# Mutating a minibinder against NADPH-dependent 7-cyano-7-deazaguanine reductase

The target is NADPH-dependent 7-cyano-7-deazaguanine reductase.

Target sequence: MSSSTIETFPNPRPERDYEIFIQCPEFTSLCPKTGLPDFGEIRITYIPDARCIELKSLKYYIIEFRNRGIFYEHVTNQILDDLVDAIQPRRMSVVGDFSVRGGIKTTVTAEYTKR

Starting binder: GEEEEEEEEERRVRAAFAAIFAELAAGDFGEGARVTISFEVRYDRSLFLVQRQMKELLRQFPNVTFTQHGRMRLYTEEEEEEEQ

Structure prediction before any mutation:
Amino acid sequence: MSSSTIETFPNPRPERDYEIFIQCPEFTSLCPKTGLPDFGEIRITYIPDARCIELKSLKYYIIEFRNRGIFYEHVTNQILDDLVDAIQPRRMSVVGDFSVRGGIKTTVTAEYTKR
Amino acid sequence: GEEEEEEEEERRVRAAFAAIFAELAAGDFGEGARVTISFEVRYDRSLFLVQRQMKELLRQFPNVTFTQHGRMRLYTEEEEEEEQ
């Protein structure tokens, strides 16, 4: 259970499509198998509908993953699901760009489009 | 220290947006103009300030399409010290 709540505010221009792109380059979480830290960058791109994400709350929401044992694929999808639940955007993409491990580079992309 | 860095970041953000407002107010951008607003901020008050300034840009210049390109630093020395 997250201790941080994602706050939102009304989209100032709901009649227009425009992109918001946020990079969080200092992402970290714990490998569920080893308990050791995993590192990466979370990139969020979205087109708001009624509401936008408040950035301070997003910062602390992302920080809380530092103590969570979670696989790369799950964390990327979890972030997408939580942000979609918070703002119901027209479109959103979450990319987890994780550090090389054992010679393997992993990048996970999760996408949402409102119907 | 950290307090001085936080104040300097806020001043930098205010100055950058003041320049953007002045450029847009003086410019003759046509309908459909696209402007990318890029920022990198570390401190909480700068995050609030950027979003307030973006809201005002969107309100004042309805013929301009703004793309936001933010880079959000997650940790400061003060926040790390408080967590330890």
């Amino acid at each position: 259970m997250s201790s941080s709540t994602i706050e939102t505010f009304p989209n100032p221009r709901p009649e227009r499509d425009y992109e918001i792109f946020i990079q969080c380059p200092e992402f970290t979480s714990l490998c569920p198998k080893t308990g050791l830290p995993d590192f990466g960058e979370i990139r969020i791109t979205y087109i708001p509908d009624a509401r936008c994400i408040e950035l301070k709350s997003l910062k602390y929401y992302i920080i809380e993953f530092r103590n969570r044992g979670i696989f790369y694929e799950h964390v990327t999808n979890q972030i997408l699901d939580d942000l979609v639940d918070a703002i119901q955007p027209r479109r959103m993409s979450v990319v987890g760009d994780f550090s090389v491990r054992g010679g393997i580079k992993t990048t996970v992309t999760a996408e949402y489009t409102k119907r | 220290g950290e307090e001085e860095e936080e104040e300097e970041e806020e001043r930098r953000v205010r100055a950058a947006f003041a320049a953007i407002f002045a450029e847009l107010a003086a410019g003759d951008f046509g309908e459909g103009a696209r402007v990318t607003i890029s920022f990198e901020v570390r401190y909480d008050r700068s995050l609030f300030l950027v979003q307030r300034q973006m809201k005002e840009l969107l309100r004042q210049f309805p013929n301009v399409t703004f793309t936001q390109h933010g880079r959000m630093r997650l940790y400061t020395e003060e926040e790390e010290e408080e967590e330890q």

All structures and effects here come from computer predictions, not measurements.

## 1. F66→Y and E79→R

How does this mutant bind compared with the template, the best design so far?

Result: It is predicted to bind more weakly. Binder position 66 only grazes target Y18 and E19 with either ring, and position 79 has no lasting contact with either charge. Binder P62 loses a backbone hydrogen bond to target R13, but the cause is unclear.

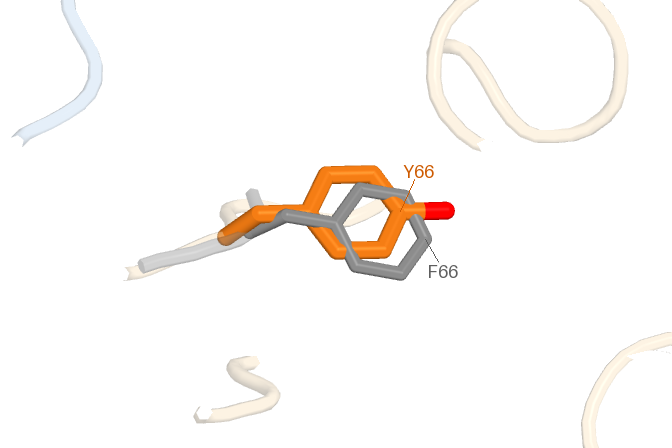
F66→Y, with no target residue near enough to draw; close-ups show old side chains in gray, new in orange and target residues in blue. Here and below, any dashes link polar atoms that lie close in one sampled model; the text goes by what most predictions agree on, which may be fewer bonds.

## 2. H69→N and L74→Y

Do these changes improve on the template's affinity?

Result: No, predicted affinity is poorer. Binder N69 still touches target F21 and adds a hydrogen bond to Q23. In the binder's loop, L74 lies against target E26, K59, I62 and I63. Tyrosine adds a hydrogen bond to E26 but loses I62, so it may fit this partly hydrophobic patch less well.

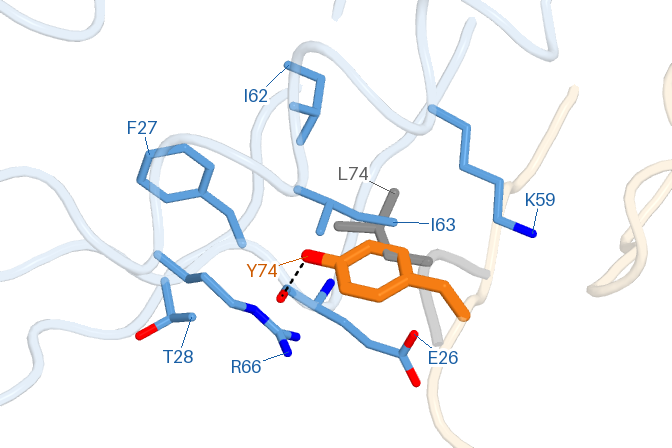
L74→Y beside target E26, K59, I62 and I63.

## 3. Q51→M, R71→N, L74→Y and E79→Y

What do these changes mean for target engagement?

Result: Probably much weaker engagement, and the mutant cannot be placed reliably. In the template, Q51 on the binder's second helix hydrogen-bonds to the backbone of target I53 and L55. Methionine cannot replace those bonds, though any of the other changes may share the blame.

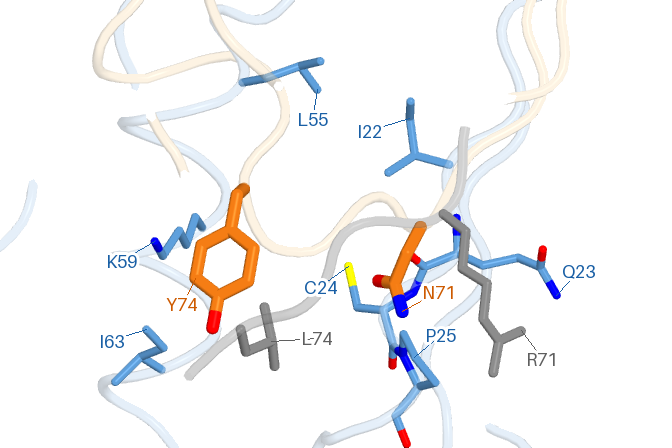
L74→Y and R71→N overlaid on the template's pose, near target Q23, P25, K59 and I63.

## 4. F48→D and E80→L

How does this mutant's binding compare with the template's?

Result: It is predicted to bind more tightly and becomes the template, carrying both changes forward. Binder F48 rests against target E54 and K56. Aspartate forms a salt bridge with K56, which may outweigh its closeness to the like-charged E54. Binder L80 reaches target E26, where glutamate has no lasting contact and would be repelled. Binder R42 and R71 also gain salt bridges, to target E26 and E41. Either change could be responsible.

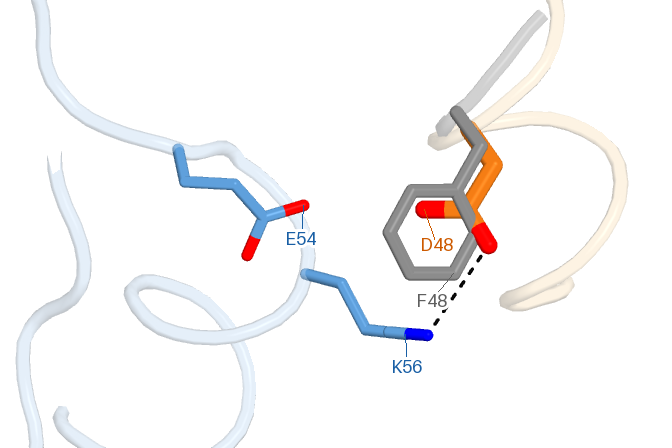
F48→D beside target E54 and K56.

## 5. Q51→K and F66→Y

Is affinity better with these changes?

Result: No, it is predicted to be far poorer. Binder K51 keeps target F9 but loses E54, L55 and the hydrogen bonds to the I53 and L55 backbone. Y66 remains marginal. Glutamine's amide can both donate and accept hydrogen bonds, whereas lysine only donates, which may explain the loss.

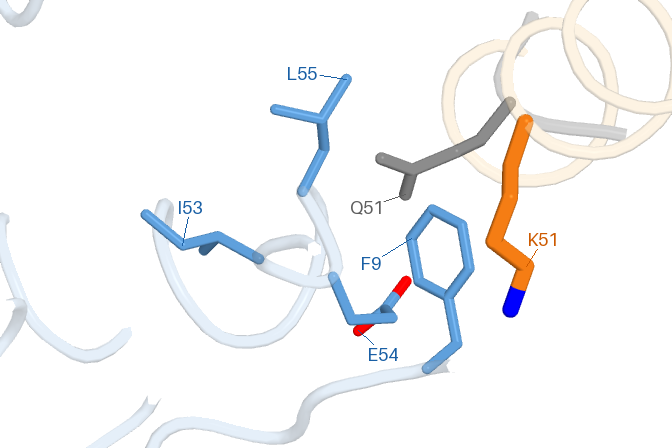
Q51→K among target F9, I53, E54 and L55.

## 6. D44→N and R71→F

What happens to engagement?

Result: It probably weakens. Binder D44, on the second helix, touches target K56 and Y60 and forms a salt bridge with K59. Neutral asparagine keeps those neighbours but only hydrogen-bonds to K59. Binder F71 exchanges target P25 and the E41 salt bridge for contact with Q23. The lost charge at 44 is a plausible, unproven cause.

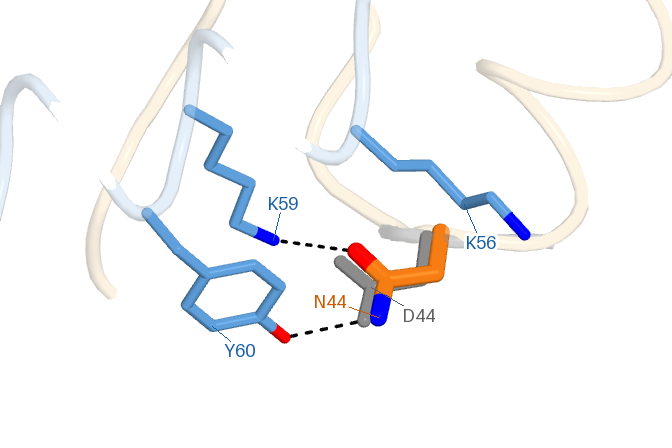
D44→N beside target K56, K59 and Y60.

## 7. F39→Y, Q51→R, N63→G and Y75→N

How does this mutant bind relative to the template?

Result: It is expected to bind far more weakly. Binder R51 retains only target F9, giving up the hydrogen bonds to the target backbone. The smaller N75 loses tyrosine's hold on target E26 and only skims I63 and R66. Binder Y39 still meets target L55, and position 63 stays peripheral, so 51 and 75 are the likelier causes.

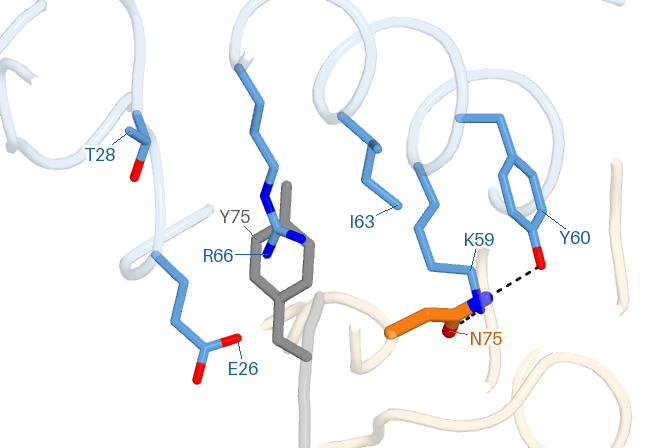
Y75→N near target E26, I63 and R66.

## 8. D44→Y and Q51→R

Does this pair raise affinity?

Result: No, computed affinity is far poorer, and no dependable complex emerges. The changes remove both the binder aspartate that pairs with target K59 and the glutamine that bonds to the target backbone. Both replacements are bulkier, and their effects cannot be separated.

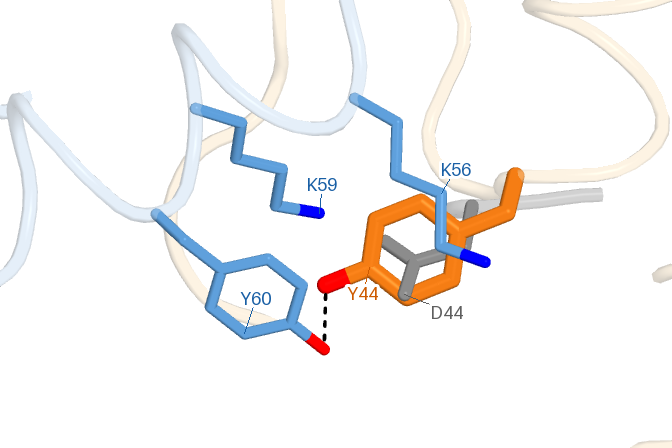
D44→Y with target K56, K59 and Y60.

## 9. F66→L and L74→W

What is the consequence for engagement?

Result: Probably weaker engagement. Binder W74 keeps leucine's contacts and adds target C24 and I62, while L66 only brushes Y18. However, binder Y75 loses target I63, and binder R42 loses its salt bridge to E26. The large ring may unsettle its neighbours despite touching more of the target.

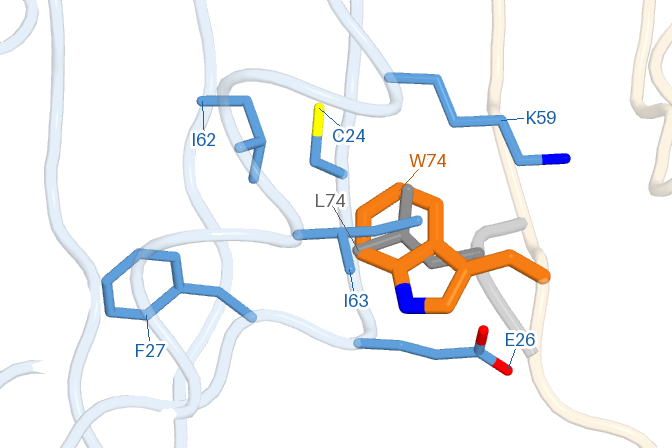
L74→W among target C24, E26, K59, I62 and I63.

## 10. D48→Y, N63→Q, T65→Y and H69→Y

How does this mutant compare with the template?

Result: It is predicted to bind far more weakly. Binder Y48 reduces the salt bridge with target K56 to a hydrogen bond, and Y65 loses threonine's hydrogen bond to target R16. Binder Q63 has no lasting contact, while Y69 keeps target F21. Weaker pairing with the two basic residues may account for the drop.

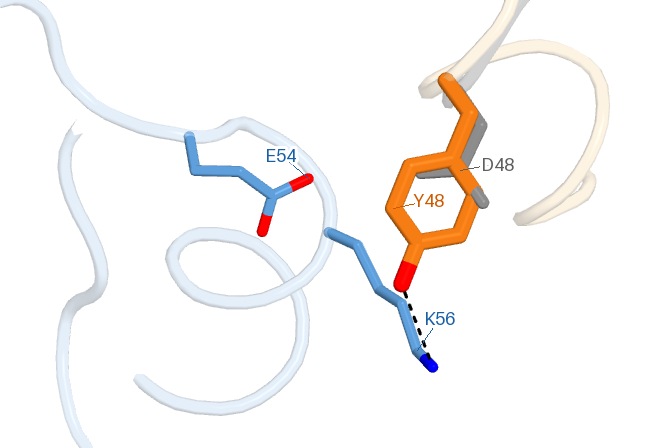
D48→Y beside target E54 and K56.

## 11. D44→T, K55→L, N63→S and Q68→S

Do these changes give better affinity?

Result: No, modelled affinity is poorer. Binder T44 loses the salt bridge to target K59 and the hydrogen bond to Y60. S68 keeps its backbone pairing with target E19 and F21 but no longer reaches I20. Binder L55 adds target P12, apparently too little to compensate, and S63 stays marginal.

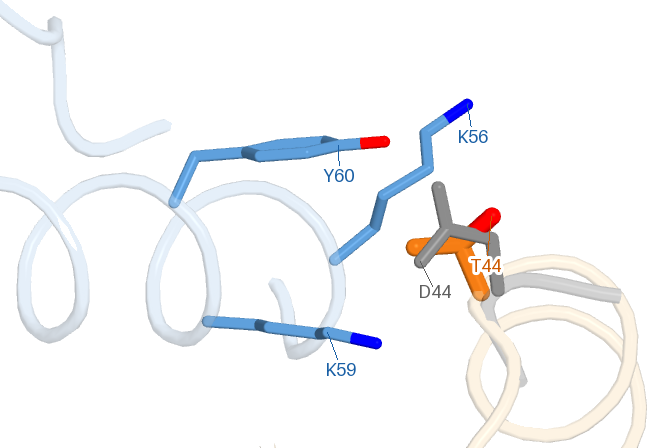
D44→T beside target K56, K59 and Y60.

## 12. V64→P, F66→L, R73→K and L74→K

How is engagement affected?

Result: It is probably weaker. Binder P64, which has no backbone NH, loses valine's hydrogen bond to target R16. K73 loses target P25 and the E26 salt bridge. K74 adds a hydrogen bond to E26 but leaves target K59, perhaps through charge repulsion. L66 remains peripheral. No single cause stands out.

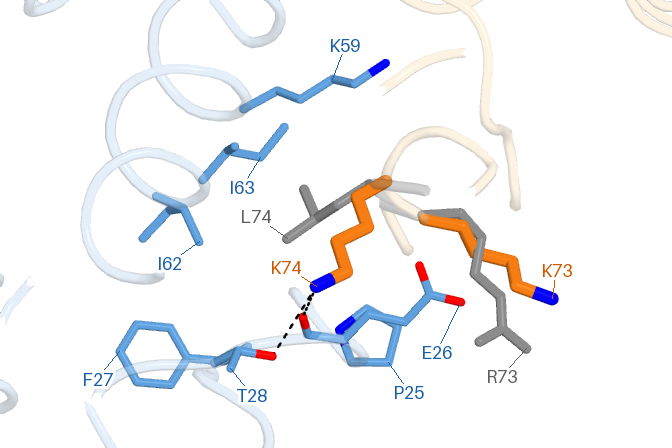
L74→K and R73→K near target P25, E26, K59 and I63.

## 13. F66→H and L80→M

How does this mutant bind compared with the template?

Result: It is predicted to bind far more weakly. Binder H66 settles against target Y18, but M80 almost lets go of E26. The salt bridges from binder R42 and R71 to target E26 and E41 also vanish. These shifts do not fully explain so large a drop.

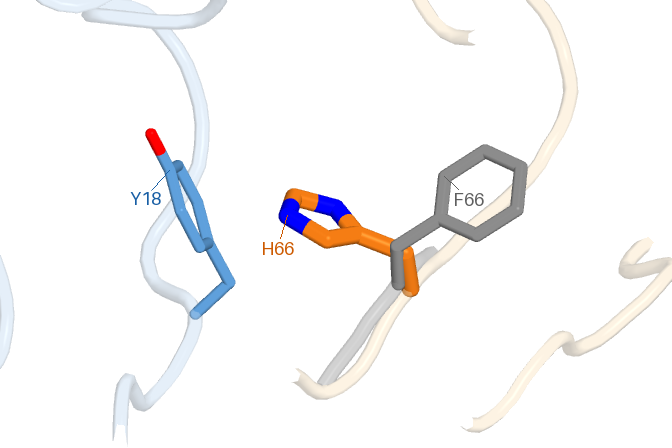
F66→H beside target Y18.

## 14. L58→M, T67→Q, R71→L and R73→G

Is affinity better than the template's?

Result: Yes, predicted affinity is better, and all four changes enter the template. Binder M58 keeps leucine's contacts with target P12, R13 and Y18. The longer Q67 lies against target E19, which threonine only grazes. L71 keeps target P25, a suitable nonpolar partner, but loses the E41 salt bridge. G73 gives up P25 and the E26 salt bridge. Those bridges appear dispensable here, though the contacts do not reveal which change helps.

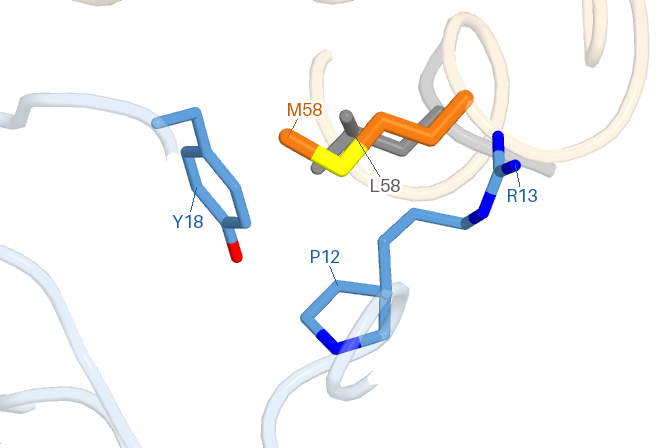
L58→M against target P12, R13 and Y18.

## 15. Y43→E, P62→F, V64→M and G70→P

What do these changes do to engagement?

Result: It probably becomes far weaker, with no trustworthy binding arrangement. In the template, binder G70 pairs its backbone with target F21 and Q23, and proline would be expected to disrupt that pairing. Binder P62 and V64 make backbone hydrogen bonds to target R16, so their replacement may also matter. Y43 only skims target K59.

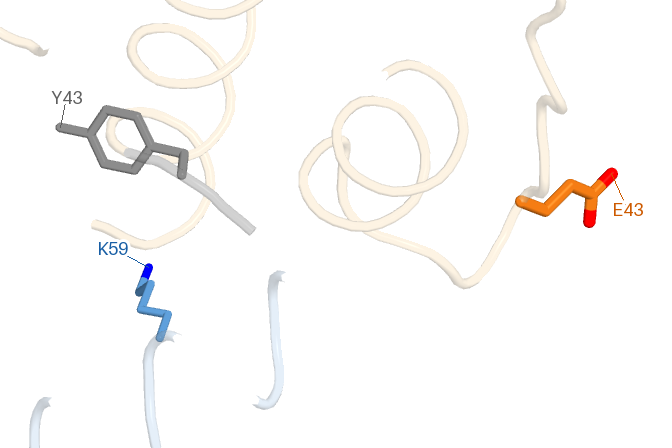
Y43→E overlaid on the template's pose, near target K59.

## 16. G70→L and E83→M

How does this mutant's binding compare?

Result: It is predicted to bind about as well, and the template is unchanged. Binder L70 preserves the backbone pairing with target F21 and Q23 and adds target L55, which binder F39 loses. M83 gives up the salt bridge to target R66. The effects may cancel, or both may be small.

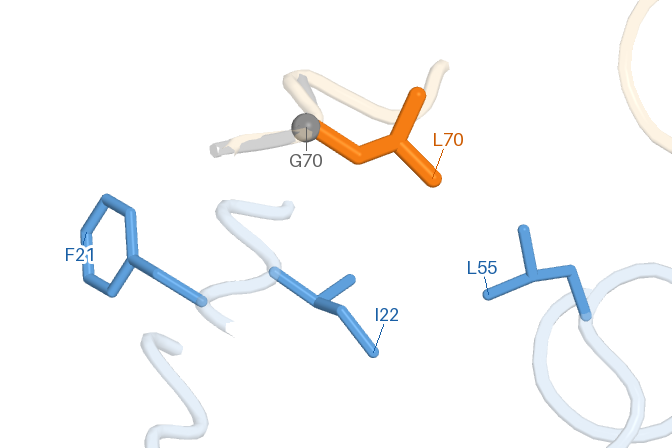
G70→L near target F21, I22 and L55.

## 17. F66→V and M72→I

Does this pair improve affinity?

Result: No, predicted affinity is poorer. Binder M72 reaches from its strand to target I22, L55, L58 and K59. The shorter, branched isoleucine keeps the backbone pairing with Q23 but misses target L58, and binder Y75 loses its backbone bond to E26 and its contact with I63. V66 remains marginal. Methionine's reach may suit this hydrophobic site better.

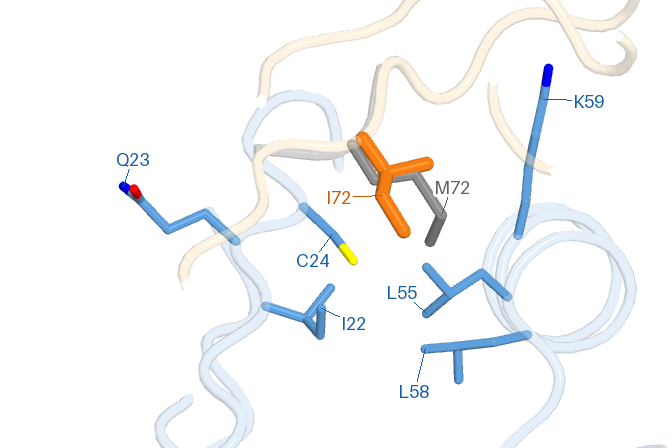
M72→I among target I22, L55, L58 and K59.

## The final design

Mutant 14 is the best overall. It carries F48→D, L58→M, T67→Q, R71→L, R73→G and E80→L, and is predicted to bind far better than the starting binder, with a confidently modelled interface.

Final binder: GEEEEEEEEERRVRAAFAAIFAELAAGDFGEGARVTISFEVRYDRSLDLVQRQMKELMRQFPNVTFQQHGLMGLYTEEELEEEQ

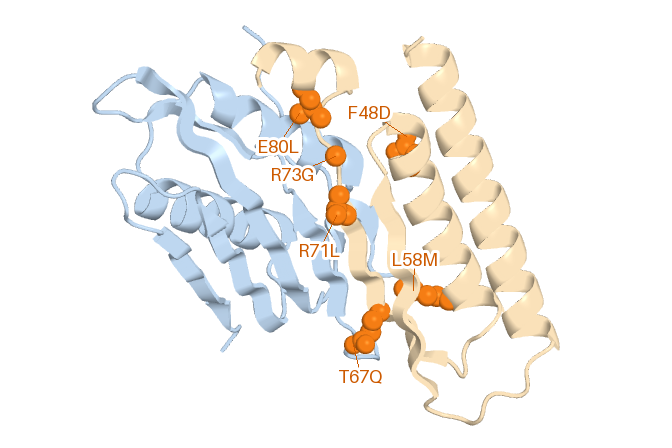
The final complex, with the target in pale blue, the binder in pale orange and the changed side chains as orange spheres.

## What does this target want from a binder?

The predictions favor a binder strand that pairs, through positions 68, 70 and 72, with the backbone of target E19, F21 and Q23. Hydrophobic binder residues flank it: F39, L47 and M72 around target L55, L74 and Y75 against target I63, and M58 by target P12 and Y18. They also favor glutamine at binder 51, bonding to the target's I53 and L55 backbone, and aspartates at 44 and 48, facing target K59 and K56. Binder P62, V64 and T65 hydrogen-bond to target R16.

The predictions disfavor replacing binder Q51 or D44, putting aromatics or lysine at 74, and placing proline at 64 or 70. Every mutant altering binder F66 also fares worse, despite its slight target contact, perhaps because it supports the binder's fold. Since each mutant combines changes, all these preferences are inferences.